Side-chain swaps in an antibody Fv against ribosomal protein uL29

The helical site on large ribosomal subunit protein uL29 from Pseudomonadota posed a mixed chemical problem. Long, positively charged lysines and arginines lay among small polar and nonpolar residues, and a binder had to cover this surface while compensating for the water it displaced from charged groups.

Target sequence: MKASELRGKDAAGLNQELSELLKAQFSLRMQKATQQLQNTSQLKKVRKDIARVQTVLTQKANAK

Starting Fv: VH: QVQLQQPGAELVMPGASVKLSCKASGYTFTDYFMHWVKQRPGEGLEWIGEIFPNGGNKNDNQKFKGKATLTVDKSSSTAYMQLSSLTSEDSAVYYCARGDNDDYEIITMVYWGQGTSVTVSS VL: DIQMTQSPSSLSASLGGKVTITCKASQDIDKELAWYQHKPGKGPRLLIHYSSKLQPGIPSRFSGSGSGRDYSFSISNLEPVDIATYYCLQVFGDDTFGAGTKLELK

Backbone model:
């Protein structure tokens, strides 16, 4: 997910993205805990996307 | 300008613990991953783990499980790595490094501290 | 874990020359690879990210390319300041450095 697409969203759109990413993270953590997750790079990808959304939210809140 | 300040050296006894610090300035500390990297004398770079200060999400290299513990103090903009049960294998330079989310495709370490040289001696 | 095989381990080259360093990943890493310069007593310096994208302030004589498992990094018009050890880093999975390439001048 590109940061430029995220910066084009308002805070409501970003919080919607964050909600979907947190749901995905929960599902992947469940799969890992039950040894059903075959590709752990998916967890890294979701973790990085969550961080990008959180960073953009803070940057928008601090913009002057 | 982004700065990561690390102490230059630590001399520690075998079996003890040490808590290495990385004080961040010039950016919003809670918005970026902080990474830690080890380099033993004459050897290459080795990734230890990462922590996202907002919420404390961590991912550690399994090789360092039980050895390295990553934490942050958001109020002081400082990342920490605690190394436990020190042996001579832990004598190394330890770097902190921050990712950069401002470039759309950067998911790697961009800004680096100068490193802390840890010497484990009796 | 994704292994990175970096070649060569060391290199000797002349001022003004060109060198090429390679990294091969144990699986497809979708260009999620960076190149670092490391000099003793300093923190590593990011040169290139996403296989080929040059960081701001890095001279254009540094370049990178590759996709899939196979990546290369080149320095043209070598200068004395380029004496360093160079590392690739894959960031597709849990980060893994290549073993490094020590560059010396003849």
């Amino acid at each position: 997910m590109k940061a430029s697409e995220l910066r084009g969203k308002d805070a409501a759109g970003l919080n919607q993205e964050l909600s979907e990413l947190l749901k995905a993270q929960f599902s992947l953590r469940m799969q890992k805990a039950t040894q059903q997750l075959q590709n752990t790079s998916q967890l890294k990808k979701v973790r990085k996307d969550i961080a990008r959304v959180q960073t953009v939210l803070t940057q928008k809140a601090n913009a002057k | 300008q982004v700065q990561l300040q690390q102490p230059g050296a630590e001399l520690v006894m075998p079996g003890a613990s040490v808590k290495l610090s990385c004080k961040a300035s010039g950016y919003t500390f809670t918005d970026y991953f902080m990474h830690w990297v080890k380099q033993r004398p004459g050897e290459g770079l080795e990734w230890i783990g990462e922590i996202f200060p907002n919420g404390g999400n961590k991912n550690d290299n399994q090789k360092f499980k039980g050895k390295a513990t990553l934490t942050v103090d958001k109020s002081s903009s400082t990342a920490y790595m605690q190394l436990s049960s020190l042996t001579s294998e832990d004598s190394a330079v330890y770097y902190c490094a921050r990712g950069d989310n401002d470039d759309y495709e950067i998911i790697t370490m961009v800004y680096w501290g100068q490193g802390t040289s840890v010497t484990v001696s009796s | 874990d994704i292994q990175m095989t970096q070649s060569p381990s060391s290199l000797s080259a002349s001022l003004g020359g060109k060198v090429t360093i390679t990294c091969k990943a144990s699986q497809d890493i979708d260009k999620e690879l960076a190149w670092y310069q490391h000099k003793p007593g300093k923190g590593p310096r990011l040169l290139i990210h996403y296989s080929s994208k040059l960081q701001p302030g890095i001279p254009s004589r540094f370049s990178g390319s590759g996709s899939g498992r196979d990546y290369s990094f080149s320095i043209s018009n070598l200068e004395p300041v380029d004496i360093a050890t160079y590392y690739c880093l894959q960031v597709f999975g849990d980060d893994t450095f290549g073993a490094g390439t020590k560059l010396e001048l003849k």

All structures and changes in binding were predicted, not measured. Numbering is sequential along each chain; binder residues carry VH or VL, and residues without a chain label belong to the target. Each variant was built on and compared with the current lead, initially the starting Fv.

VH F52S replaced a CDR-H2 ring that rested against target A51 and Q54. Here the swap lowered predicted binding and was dropped. No reliable pose emerged, but serine was probably too small and polar to cover the same surface.

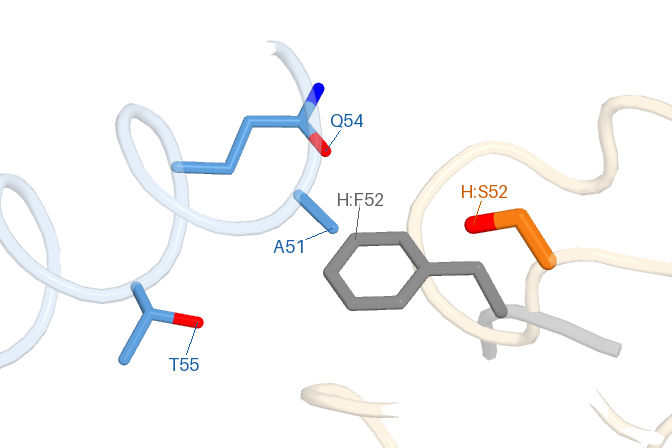
VH F52S near target A51, Q54 and T55, with the old side chain gray, the new one orange and target residues blue. Dashes in these pictures mark polar contacts in a single prediction; the text goes by what most predictions agree on, which may be fewer bonds.

VH F52L/E105F changed the same ring and a CDR-H3 glutamate that grazed target K2. Binding was expected to decrease relative to the current lead, which stayed in place. The complex could not be modelled with confidence; leucine may have been a poor substitute for a flat ring, but the swaps were not separated.

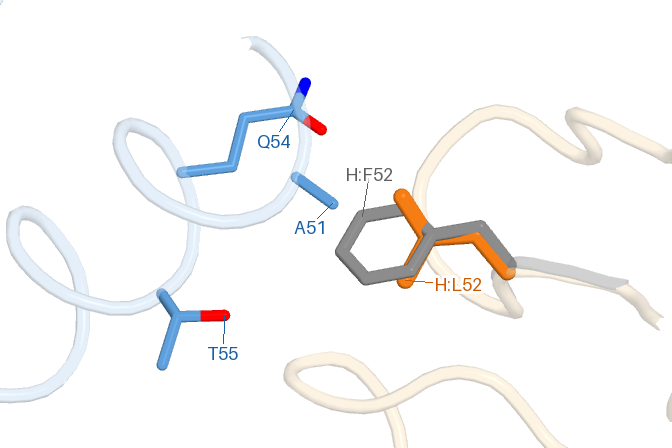
VH F52L near target A51, Q54 and T55, with the variant laid onto the earlier pose.

VH N57M replaced a CDR-H2 asparagine that hydrogen-bonded to target R29. When introduced, it improved predicted binding, and the variant became the current lead. Methionine lay against target R47 and I50, VL D94 gained a salt bridge to R47, and VH F52 lost contact with Q54. Covering the isoleucine and the hydrocarbon stem of the arginine probably outweighed the lost hydrogen bond.

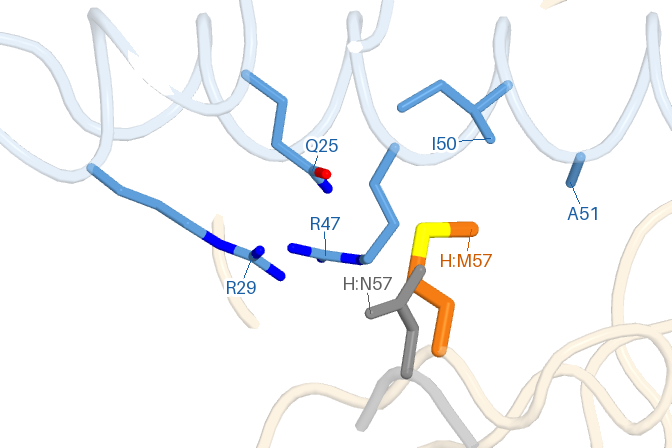
VH N57M among target Q25, R29, R47, I50 and A51.

VH F33D/N54S altered a CDR-H1 ring lying against target R47, K48 and A51, and a CDR-H2 asparagine hydrogen-bonded to T58. Here the pair sharply lowered predicted binding and was discarded. No dependable pose was available to explain this, although both ring packing and the hydrogen bond may have suffered.

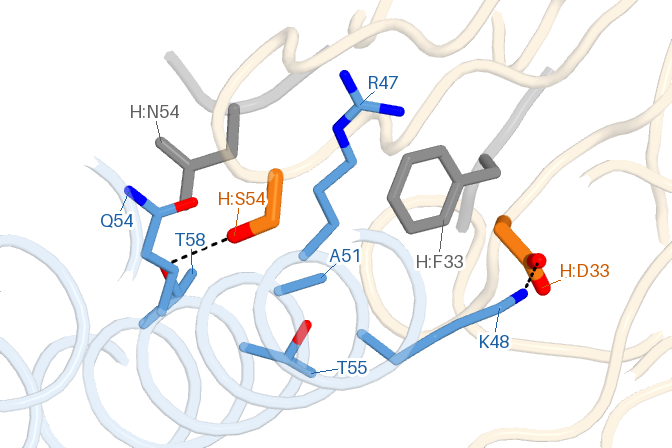
VH F33D/N54S near target R47, K48, A51 and T58.

VH D31W/F52L changed a CDR-H1 aspartate touching target T55 and the ring over A51. Binding was expected to fall far below that of the current lead, which was retained. The pose was uncertain. A second loss involving VH F52L suggested a need for the ring, though the bulky tryptophan could also have contributed.

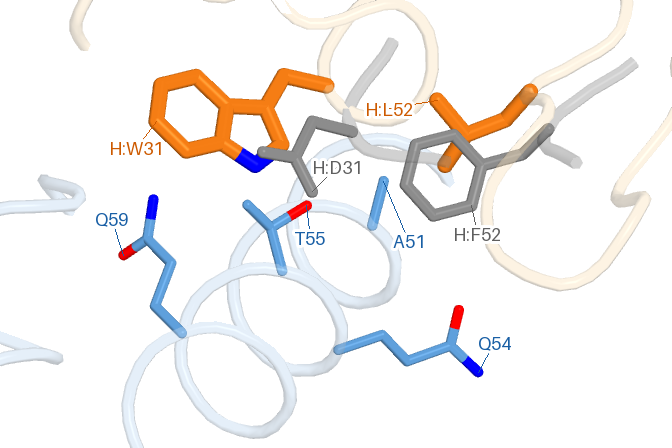
VH D31W/F52L near target A51, Q54, T55 and Q59.

VH G55S/VL F92H replaced a CDR-H2 glycine without a stable target contact and a CDR-L3 ring against target S41. Together the swaps improved predicted binding and were carried forward. The serine hydrogen-bonded to target Q54, while histidine preserved the S41 contact. Either the added bond or a more polar ring beside the target's hydroxyl could have helped.

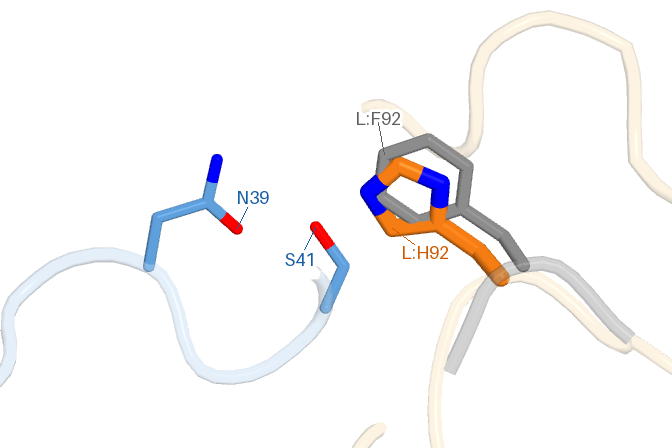
VL F92H beside target N39 and S41.

VH N54D/D102L changed the asparagine that touched target Q54 and bonded to T58, plus a CDR-H3 aspartate that grazed R52. Here predicted binding dropped steeply, and the pair was set aside. Leucine reached target A3 and T55, and VH D31 and VH F52 gained contacts, but VH D54 only brushed Q54. The T58 bond disappeared, as did the links from VH S55 to Q54 and VL D94 to R47. These polar losses plausibly outweighed the new packing.

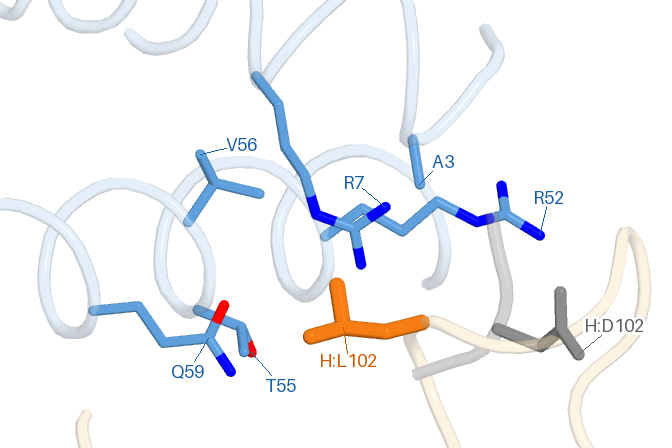
VH D102L near target A3, R52 and T55, with the old binder laid onto the new pose.

VH Y104N/VL G93S replaced a CDR-H3 tyrosine with no persistent contact and a CDR-L3 glycine that made a backbone hydrogen bond to target K44. Binding was expected to increase, and this variant became the current lead. Asparagine bonded to target K2, while serine kept the K44 bond and added one to T40. Both small polar side chains thus found partners, and either may have produced the gain.

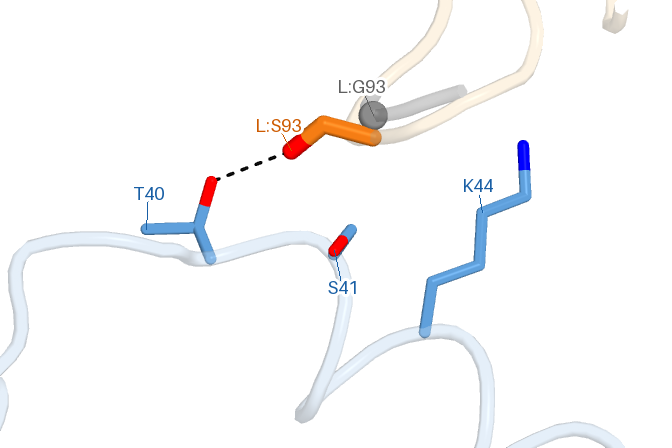
VL G93S beside target T40, S41 and K44.

VH F33E/N54T altered the ring over target R47, K48 and A51 and the asparagine at Q54 and T58. When introduced, the pair severely impaired predicted binding and was rejected. Glutamate formed a salt bridge with target K48, while threonine only skimmed T55 and T58. The binder shifted, gaining contacts to R52 and K45 but losing those from VH E50 to K48, VH S55 to Q54 and VH M57 to I50. The new charge pairs apparently could not repay that disruption.

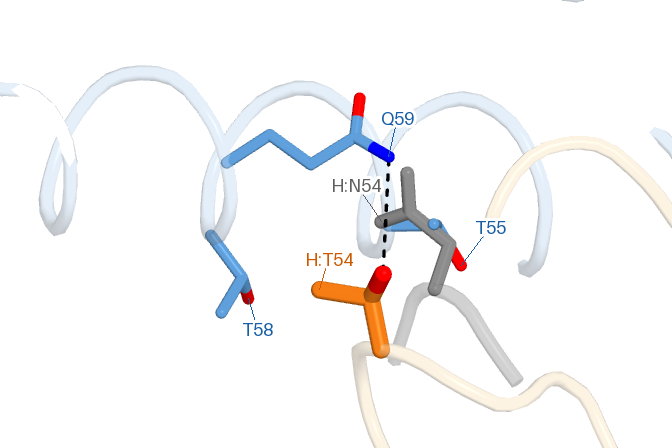
VH N54T near target T55, T58 and Q59, with the old binder laid onto the new pose.

VL H92L replaced the histidine against target S41. Here the swap lowered predicted binding, so histidine stayed. Leucine still touched S41, and the contacts did not explain the difference.

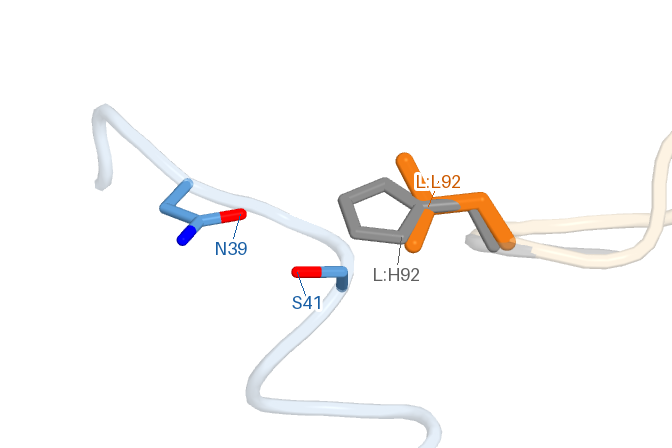
VL H92L beside target N39 and S41.

VH F52V/M57Q changed the ring on target A51 and the methionine spanning R47, I50 and A51. Binding was expected to decrease greatly, leaving the current lead unchanged. No trustworthy pose resulted, but shrinking one side chain and making the other polar probably weakened their shared nonpolar patch.

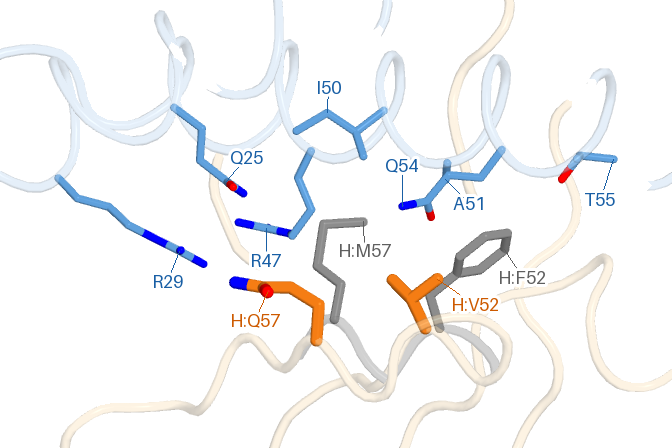
VH F52V/M57Q near target R47, I50 and A51, with the variant laid onto the earlier pose.

VH D31E/D102L replaced two aspartates, the first touching target T55 and the second making a backbone hydrogen bond to R52. In this binder the pair improved predicted binding and was adopted. Glutamate kept the T55 contact and bonded to Q59; leucine kept the R52 bond and covered A51. Nearby, VH D103 gained a salt bridge to R7, VH N104 a backbone bond to R52, and VH I107 contact with K48. Longer reach and a better-seated CDR-H3 may both have helped. The result also cast suspicion on VH N54D in the earlier pairing with VH D102L, although the backgrounds differed.

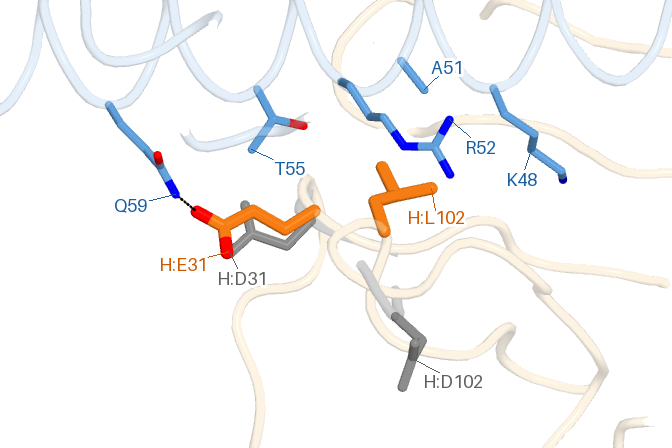
VH D31E/D102L near target A51, R52, T55 and Q59, with the old binder laid onto the new pose.

VH I107D/VL E32H changed the CDR-H3 isoleucine against target K48 and a CDR-L1 glutamate lacking a lasting contact. Here predicted binding held about steady, and the current lead was kept. Aspartate grazed target K44 and K48, and histidine found no stable partner. The VH D103 bridge to R7 and the VL S93 backbone bond to K44 were lost, apparently at little net cost.

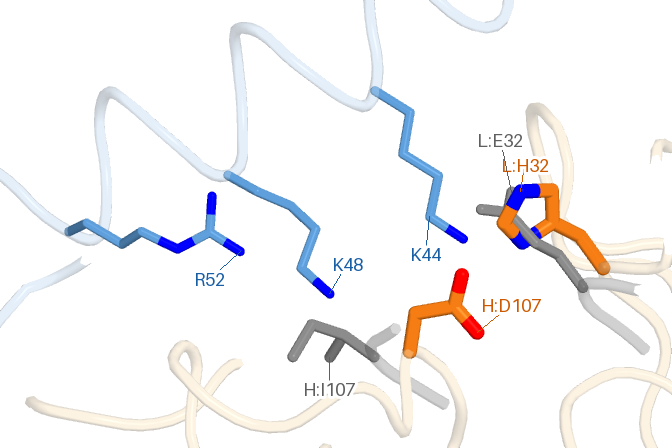
VH I107D/VL E32H with target K44, K48 and R52.

VH E31Q/F33Y neutralized the glutamate at target T55 and Q59 and added a hydroxyl to the ring over R47, K48 and A51. Binding was expected to decrease, and neither swap was kept. Glutamine touched T55 but lost the Q59 bond. Tyrosine retained A51 and bonded to the R47 backbone, but no longer lay against R47 or K48, and VH M57 lost contact with R47 and A51. Either the missing bond or the disturbed packing could have been responsible.

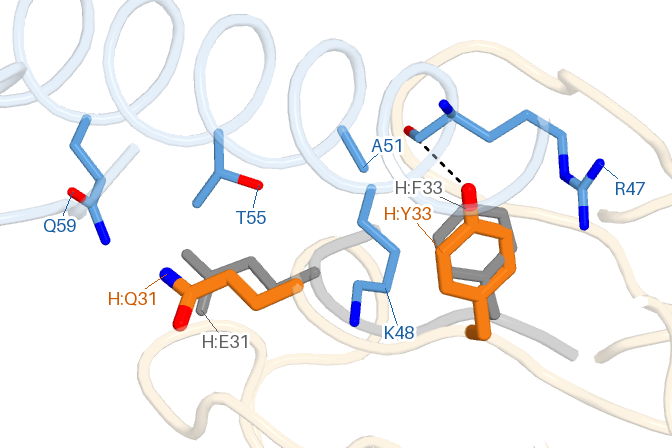
VH E31Q/F33Y near target R47, K48, A51, T55 and Q59.

VH I107T replaced the isoleucine on target K48 with a smaller, polar residue. When introduced, it had essentially no effect on predicted binding and was not retained. Threonine made only glancing contact with K48, suggesting that this packing contributed little.

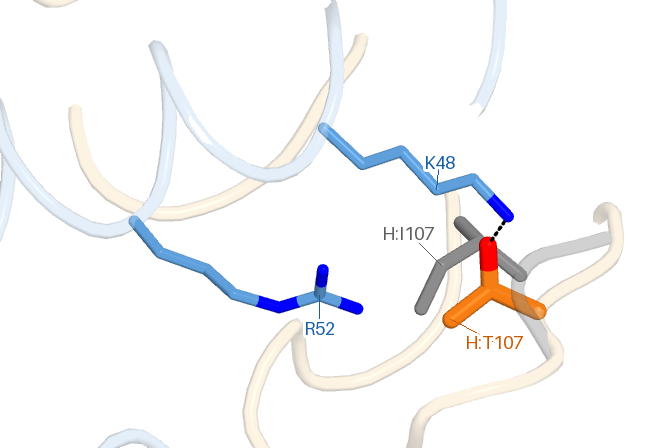
VH I107T beside target K48 and R52.

VH F33L/N54G changed the ring over target R47, K48 and A51 and removed the side chain at Q54 and T58. Here the pair greatly lowered predicted binding and was dropped. Leucine touched only A51, and glycine made no stable contact. The pose moved, VH E31 lost its Q59 hydrogen bond, and VH F52 slid from A51 to Q54 and T55. One or both original residues probably helped position the loops.

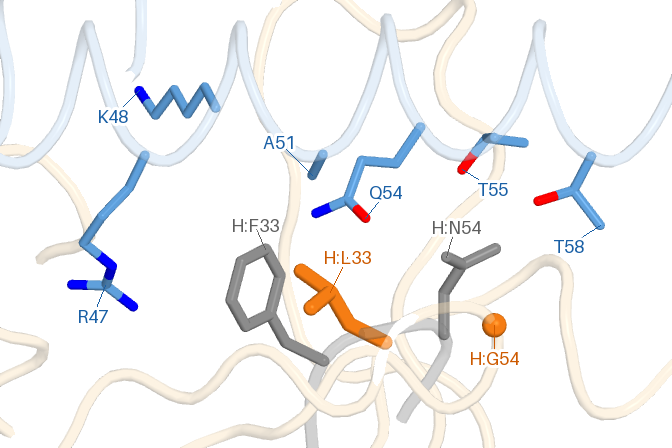
VH F33L/N54G near target R47, K48, A51, Q54 and T58.

VH E50V/N54G removed the same asparagine along with a CDR-H2 glutamate that formed salt bridges to target R47 and K48. Binding was expected to decrease sharply, so the current lead stood. The binder could not be placed reliably, but neither new side chain could have supplied the original polar interactions.

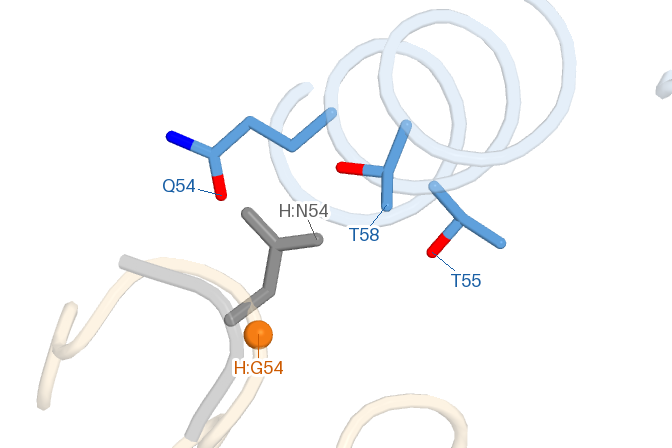
VH N54G near target Q54, T55 and T58, with the variant laid onto the earlier pose.

VH E50L changed only the glutamate bridging target R47 and K48. On its own, the swap severely impaired predicted binding and was rejected. Although the pose was unresolved, the likely cause was the loss of a negative charge facing two positive side chains.

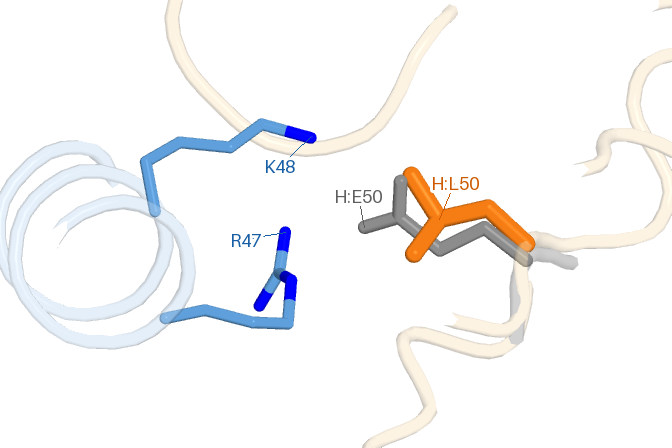
VH E50L near target R47 and K48, with the variant laid onto the earlier pose.

The best design overall carried VH D31E/G55S/N57M/D102L/Y104N and VL F92H/G93S. It was predicted to bind far better than the starting Fv, and its interface was modelled with confidence.

Final Fv: VH: QVQLQQPGAELVMPGASVKLSCKASGYTFTEYFMHWVKQRPGEGLEWIGEIFPNSGMKNDNQKFKGKATLTVDKSSSTAYMQLSSLTSEDSAVYYCARGDNLDNEIITMVYWGQGTSVTVSS VL: DIQMTQSPSSLSASLGGKVTITCKASQDIDKELAWYQHKPGKGPRLLIHYSSKLQPGIPSRFSGSGSGRDYSFSISNLEPVDIATYYCLQVHSDDTFGAGTKLELK

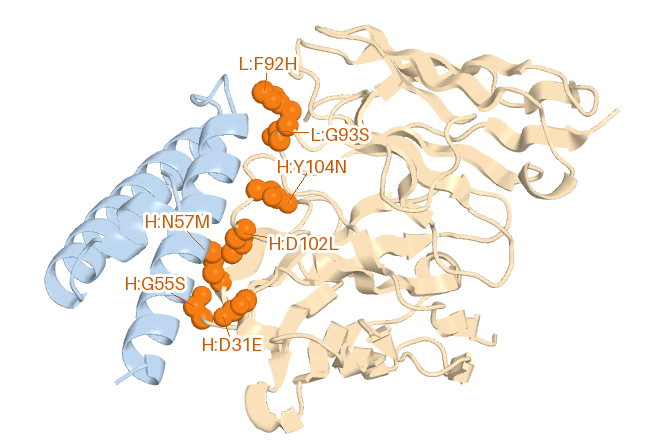
The final complex, with the target pale blue, the binder pale orange and side chains that differ from the start as orange spheres.

The predictions favored a nonpolar center over target I50, A51 and the stems of R47 and K48, supplied by phenylalanines at VH 33 and VH 52, methionine at VH 57 and leucine at VH 102. They also favored an acid at VH 50 to pair with R47 and K48. Further acids at VL 94, VL 95 and VH 103 met target K32, R47, K44 and R7, though these positions were never varied. Around the center, the preferred design placed hydrogen-bonding side chains: VH E31 at Q59, VH N54 at T58, VH S55 at Q54 and VL S93 at T40. VH 107 tolerated polar replacements.

Single swaps argued against serine at VH 52 and leucine at VH 50 or VL 92. Every replacement of VH F33 or VH N54 also accompanied weaker predicted binding, although always alongside another swap. Despite the target's positive charge, the predictions favored keeping the central rings and that amide over exchanging them for acids or smaller side chains.